# Side-chain replacements in a minibinder against a DinB-like protein

The target was a DinB-like domain-containing protein from Flavobacteriales. Its binding site was mostly helical, combining the N-terminal region and a helix near the C-terminus with neighbouring loop and strand residues.

Target sequence: MKEVFVLYRKLRERQLKLLNSFTPEELAIIPAGFKNNILWNLAHCVVTQQLYCYGNSGLPTHISAEFTERYRKGTVPDGHIPTQEEINEVKTLLISTVTQLETDYNEGIFQHYNHYVTGIEYELNNIEEAIYFNISHEGVHLGSVLALKCAISQHKRA

Starting minibinder, 63 residues: DEFSDVLSPKGLSVYLRFSSVRRIRIDGKEFVLFEDKDGNFAVVLAPFAELFMEHLPPGLKLH

Folding the sequences together gives this model.
Amino acid sequence: MKEVFVLYRKLRERQLKLLNSFTPEELAIIPAGFKNNILWNLAHCVVTQQLYCYGNSGLPTHISAEFTERYRKGTVPDGHIPTQEEINEVKTLLISTVTQLETDYNEGIFQHYNHYVTGIEYELNNIEEAIYFNISHEGVHLGSVLALKCAISQHKRA
Amino acid sequence: DEFSDVLSPKGLSVYLRFSSVRRIRIDGKEFVLFEDKDGNFAVVLAPFAELFMEHLPPGLKLH
């Protein structure tokens, strides 16, 4: 798993770099043809990791219930421009949750996993499979952020 | 479900910008690495990557 965590950390560092490159207004824009915004996509990665890795292991997550309900699957942004505090929370969690996951994995706290079948019929039976799935899922959301970035740039020029 | 955002035409357009698509093996598990010229990357478990490739234009899957 060491190489997997090196990769996961690099992915989260890329997400943080992208987050830092946008204004609060840009983070909130939902361009035509999209369902959500850049901030939602990045925060959603944090929530999904926590639910799939900790929640499905019967362990407490490292995020608040309020953060989870704001960004979990099935939510949509309400159109507000995020405060600096909200943005800083996402910045912190992008790094802290991958660091904590690696620490907890190496300490062996993931003893039980509730069997879960994903929407693409990939089965999650243990923490390693949950981690592989989450890396892939976050790659999907990175693609969404890049598409949103492109759409926002075109919108501003028009 | 988990891929609903990717399967939109605007979500999929980003994968057309990757200049490199190759299989890699990490800790005995197969992934597909997507890279662009700007240092952006996505790493997707091989079965998920096959799903994405089904929704890309056929001429762009062979580089």

All structures and binding outcomes were computed rather than measured. Each variant carried one replacement and was compared with the reference, the best design up to that point.

## Binder helices 2 and 3 and the loop at the target's N-terminus

Val14Ile altered a residue of binder helix 2 that lay against target Gly143, Leu146 and Ala147. Introducing it was predicted to leave binding about the same, and it was not kept. Isoleucine touched target Gly143, Ser144 and Ala147, apparently trading one contact for another.

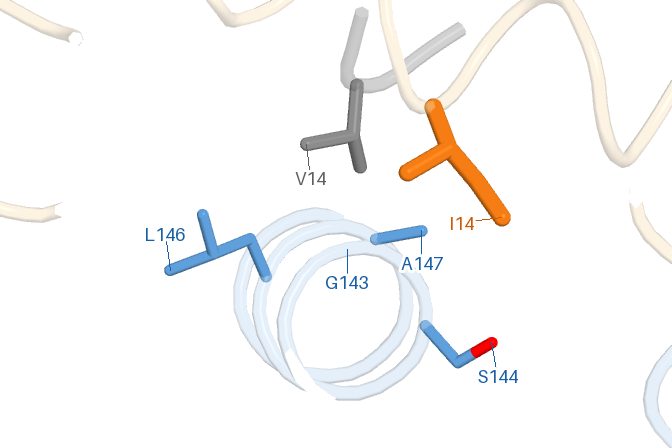
Val14Ile beside target Gly143, Ser144, Leu146 and Ala147, with the old side chain gray, the new one orange and target residues blue. Dashes in these pictures mark polar contacts in a single prediction; the text counts only contacts that most of the models share.

Asp27Ile replaced a binder loop residue that hydrogen-bonded to the backbone of target Met1, touched Val4 and sat near the like-charged Glu3. Predicted binding after this replacement was greatly reduced. The variant could not be placed reliably on the target, possibly because isoleucine cannot accept hydrogen bonds from the exposed backbone at the start of a helix.

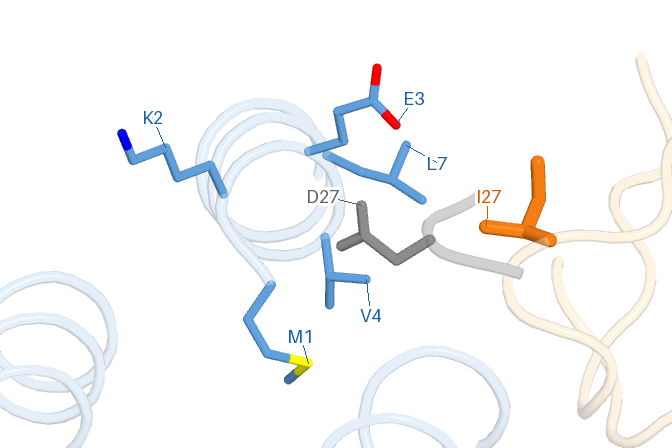
Asp27Ile, laid onto the earlier design's pose, with target Met1, Lys2, Glu3, Val4 and Leu7.

Lys10Glu reversed a charge in binder helix 2, where lysine hydrogen-bonded to the backbone of target Ala32 and rested on Phe34. Swapped into the reference, it did not appreciably alter modelled binding and was set aside. Glutamate kept only the Phe34 contact, suggesting that the hydrogen bond contributed little.

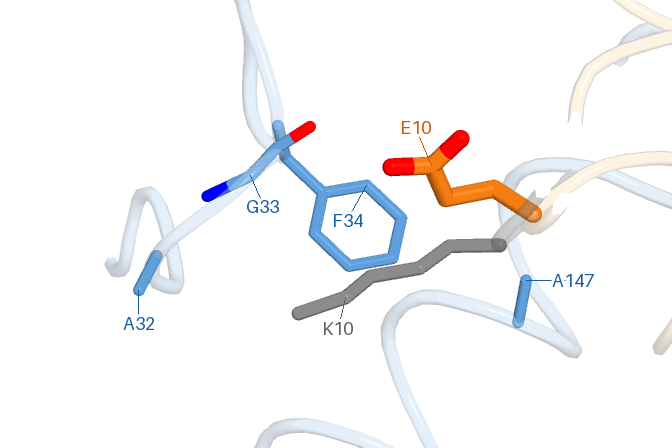
Lys10Glu with target Ala32, Gly33, Phe34 and Ala147.

Phe52Tyr added a hydroxyl to a ring in binder helix 3 that contacted target Val140. The variant was expected to roughly equal the reference, which stayed in place. Tyrosine still met Val140, so either ring seemed adequate, although binder Glu2 lost contact with target Phe133.

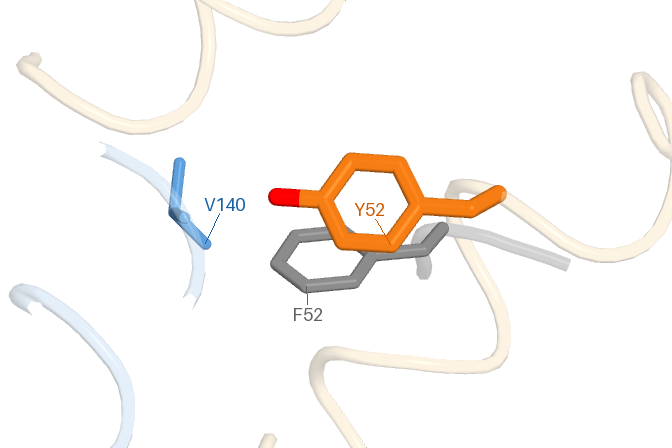
Phe52Tyr next to target Val140.

## Nonpolar contacts along the target helices

Val43Ile enlarged a residue of binder strand 3 that touched target Leu7. Introducing it was predicted to raise binding, and the variant became the reference. Isoleucine retained that partner, and its extra carbon may have filled the space more fully. Elsewhere, binder Asp1 gained contact with target Ile120, and binder Glu2 with target Tyr52 and Thr118, while binder Phe41 and Ala42 lost some packing.

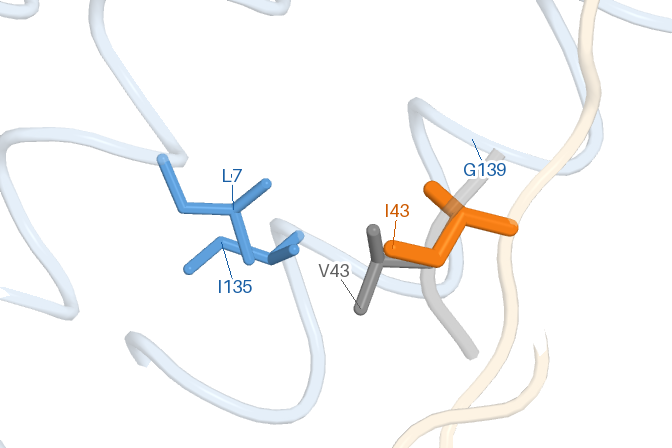
Val43Ile with target Leu7, Ile135 and Gly139.

Val14Ile was then tested on this reference, in which the valine touched target Leu146 and Ala147. Computed binding improved, and the replacement was carried forward alongside Val43Ile. Isoleucine now reached target Gly143 without giving up Leu146 or Ala147. Glycine leaves room on a helix surface for a larger partner, but the earlier neutral result suggested that the benefit depended on the rest of the binder.

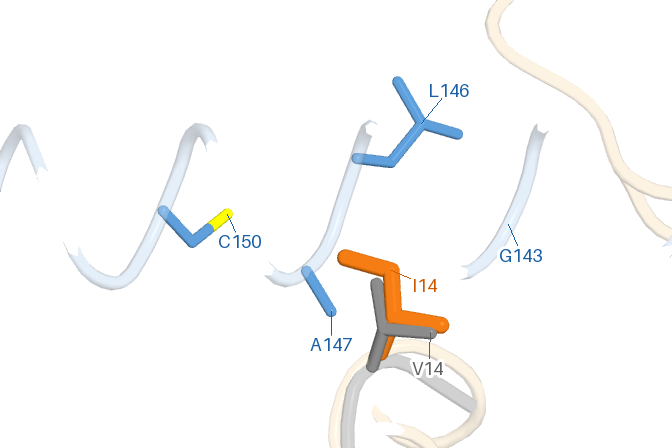
Val14Ile with target Gly143, Leu146, Ala147 and Cys150.

Phe3Leu removed a ring in binder helix 1 that lay against target Ile120, His137 and Val140. Placed in the reference, it severely impaired predicted binding. Leucine contacted target Phe133 in place of His137, and binder Asp1 and Glu2 lost their interactions with target Ile120. The flat ring probably both fitted against the histidine and positioned the binder's N-terminus.

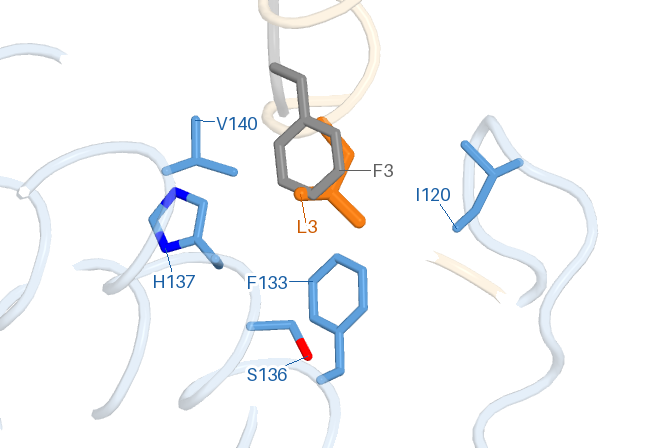
Phe3Leu among target Ile120, Phe133, Ser136, His137 and Val140.

Ile43Ala shortened the binder side chain facing target Leu7. This variant was expected to fall short of the reference. Alanine still touched Leu7, but binder Phe31 no longer did, and binder Phe41 shifted its packing from target Arg14 toward Leu7 and Lys10. Together with the valine result, this suggested that binder position 43 benefited from nonpolar bulk.

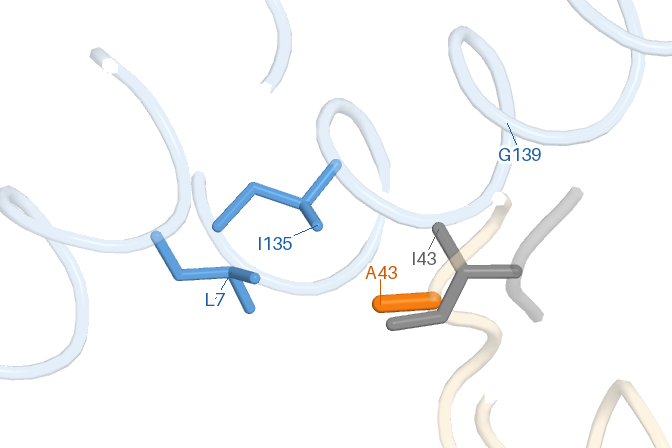
Ile43Ala with target Leu7, Ile135 and Gly139.

Phe52Ser exchanged the binder ring on target Val140 for a small polar group. Introducing it was predicted to lower binding sharply. No dependable model of the complex emerged, so new contacts could not be assigned. Since tyrosine had been tolerated, loss of the ring was a likelier cause than gain of a hydroxyl.

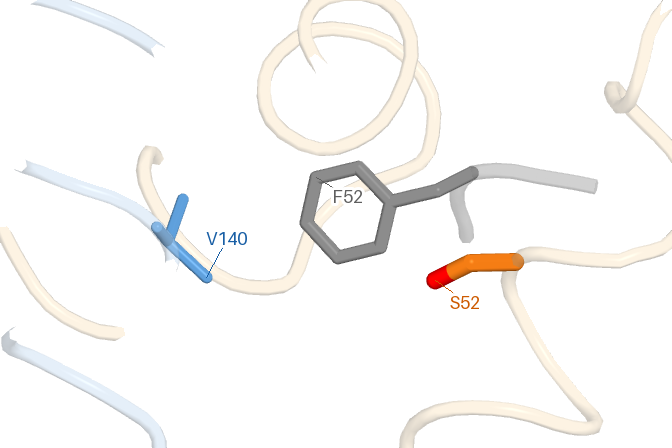
Phe52Ser with target Val140.

## The start of the target's first helix

Asp27Glu lengthened the binder's loop acid, which in this reference hydrogen-bonded to the backbone of target Met1 through Val4. Modelled binding afterwards was essentially unchanged, and aspartate was retained. Glutamate preserved those bonds while losing the packing against Val4. In view of the isoleucine result, the useful feature appeared to be a carboxylate capping the helix.

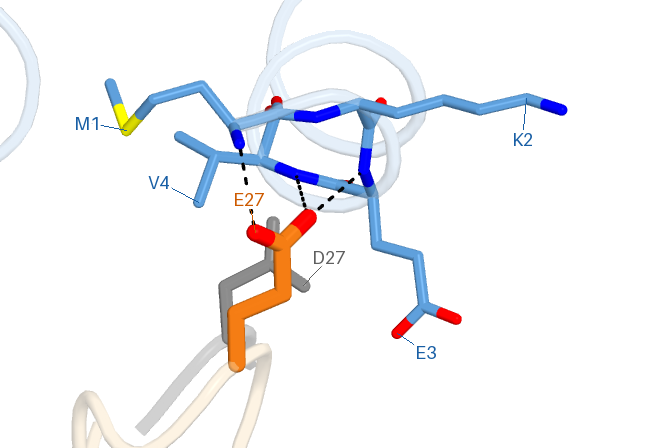
Asp27Glu beside target Met1, Lys2, Glu3 and Val4.

Ile26Thr altered a residue of binder strand 1 that covered target Glu3, Val4 and Leu7. Swapped into the reference, it strongly impaired computed binding. Threonine hydrogen-bonded to Glu3 but no longer reached Val4 or Leu7. The polar bond probably could not repay the lost hydrophobic contact.

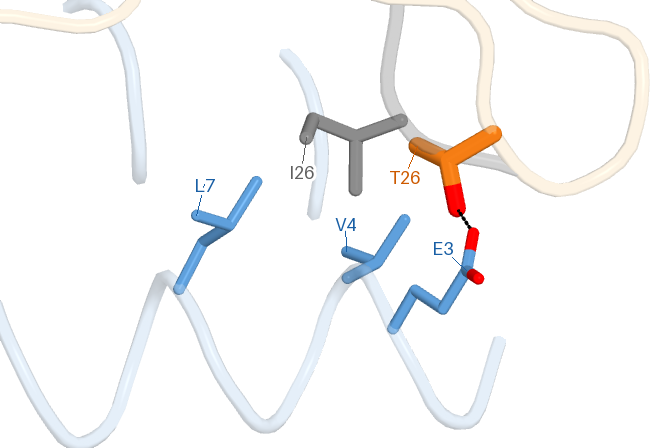
Ile26Thr with target Glu3, Val4 and Leu7.

## The surface around target Val140

Val6Asn put an amide into binder helix 1, where valine touched target Val140. The variant was expected to fall far short of the reference. Asparagine kept that contact and hydrogen-bonded to target Ser144, while packing shifted at binder Asp27, Phe31 and Phe48. The cost of partly burying an amide may have outweighed the new bond.

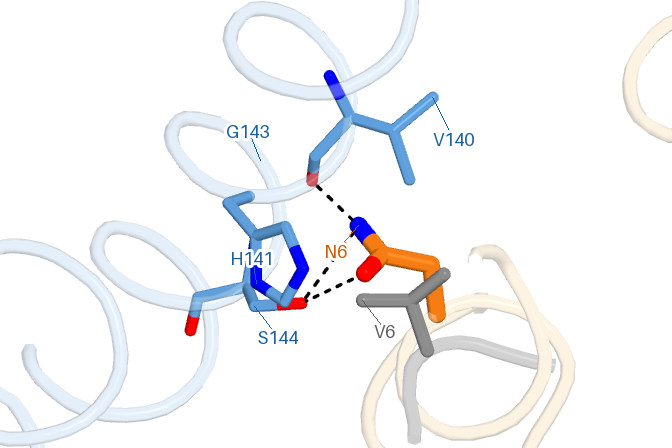
Val6Asn with target Val140, His141, Gly143 and Ser144.

Val6Ala trimmed the same binder valine beside target Val140. Introducing it was predicted to raise binding, and this variant became the reference. Alanine only grazed target Val140 and Ser144, but binder Asp5 gained a hydrogen bond to target Asn36. A smaller side chain may have let helix 1 settle more favorably.

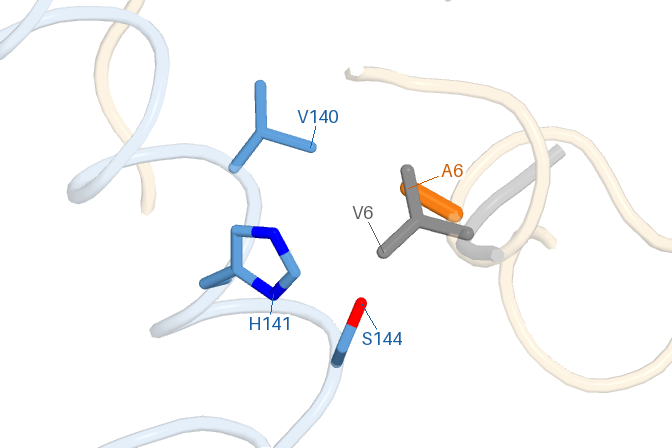
Val6Ala with target Val140, His141 and Ser144.

Val44Ala shortened a residue of binder strand 3 that made only marginal contact with target Ser136 and Val140. Predicted binding after the replacement was much reduced. Alanine was similarly peripheral, but neighbouring binder Leu45 lost its packing against target Tyr122, Tyr132 and Ser136. The valine probably acted indirectly, by holding the strand in position.

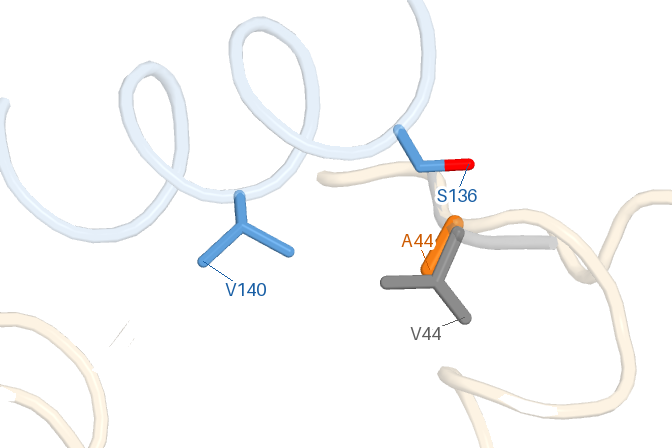
Val44Ala near target Ser136 and Val140.

## The patches at target Leu11 and His137

Phe41Tyr added a hydroxyl to a ring in binder strand 3 that sat among target Leu11, Arg14 and Leu142. Placed in the reference, it greatly impaired modelled binding. Tyrosine retained only Arg14, suggesting that the hydroxyl was poorly accommodated beside the leucines and displaced the ring.

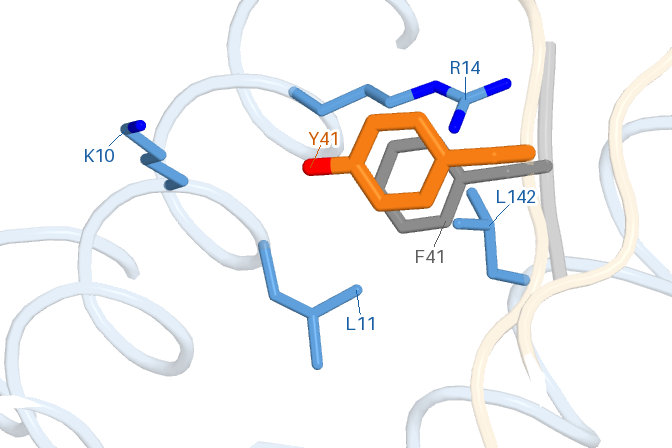
Phe41Tyr with target Lys10, Leu11, Arg14 and Leu142.

Glu2Ser shortened a binder residue that hydrogen-bonded to target Tyr52 and the backbone of Gly119 and Ile120, and lay against Thr118, Phe133 and His137. The variant was expected to bind far less well than the reference. Serine kept the Tyr52 bond and Phe133 contact and made a backbone hydrogen bond to His137, but lost target Thr118 through Ile120. It apparently lacked the reach to bridge these parts of the site.

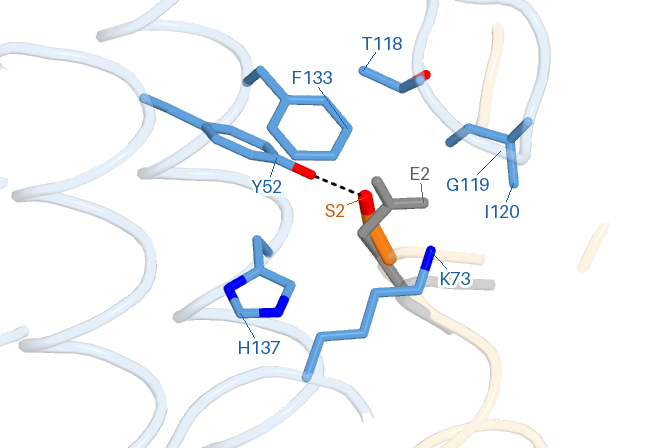
Glu2Ser with target Tyr52, Lys73, Thr118, Gly119, Ile120, Phe133 and His137.

## The whole interface

The best design was Val6Ala/Val14Ile/Val43Ile. It was predicted to bind far better than the starting minibinder, and its interface was modelled with confidence.

Final sequence: DEFSDALSPKGLSIYLRFSSVRRIRIDGKEFVLFEDKDGNFAIVLAPFAELFMEHLPPGLKLH

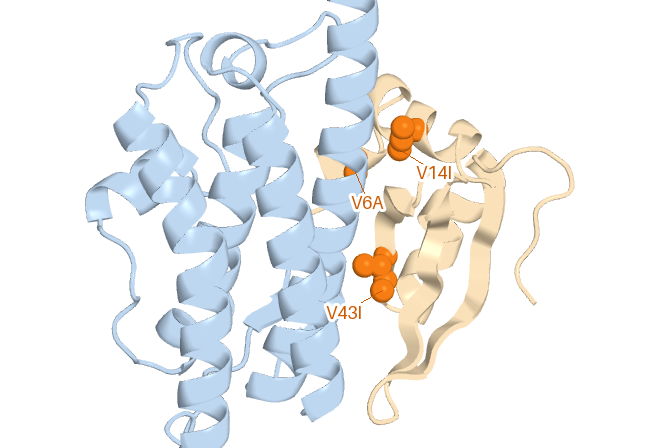
The final complex, with the target pale blue, the binder pale orange and side chains that differ from the start as orange spheres.

The predictions favored a largely hydrophobic interface anchored by acids that bonded to target backbone. On the binder, these were a long glutamate at position 2, reaching target Gly119 and Ile120, and aspartate or glutamate at 27, capping the target's first helix. Phenylalanine was preferred at binder positions 3 and 41, facing target His137 and Leu11 respectively, while either phenylalanine or tyrosine served at 52. Isoleucine suited binder positions 26 and 43 along the target's first helix, and also 14 once Ile43 was present. Binder position 6 did best with a small alanine, 44 needed the bulk of valine despite little direct contact, and 10 accepted either charge.

The predictions disfavored shrinking the main hydrophobic side chains, removing either acidic anchor, and placing polar groups at binder positions 6, 26 or 41, even where a new hydrogen bond formed.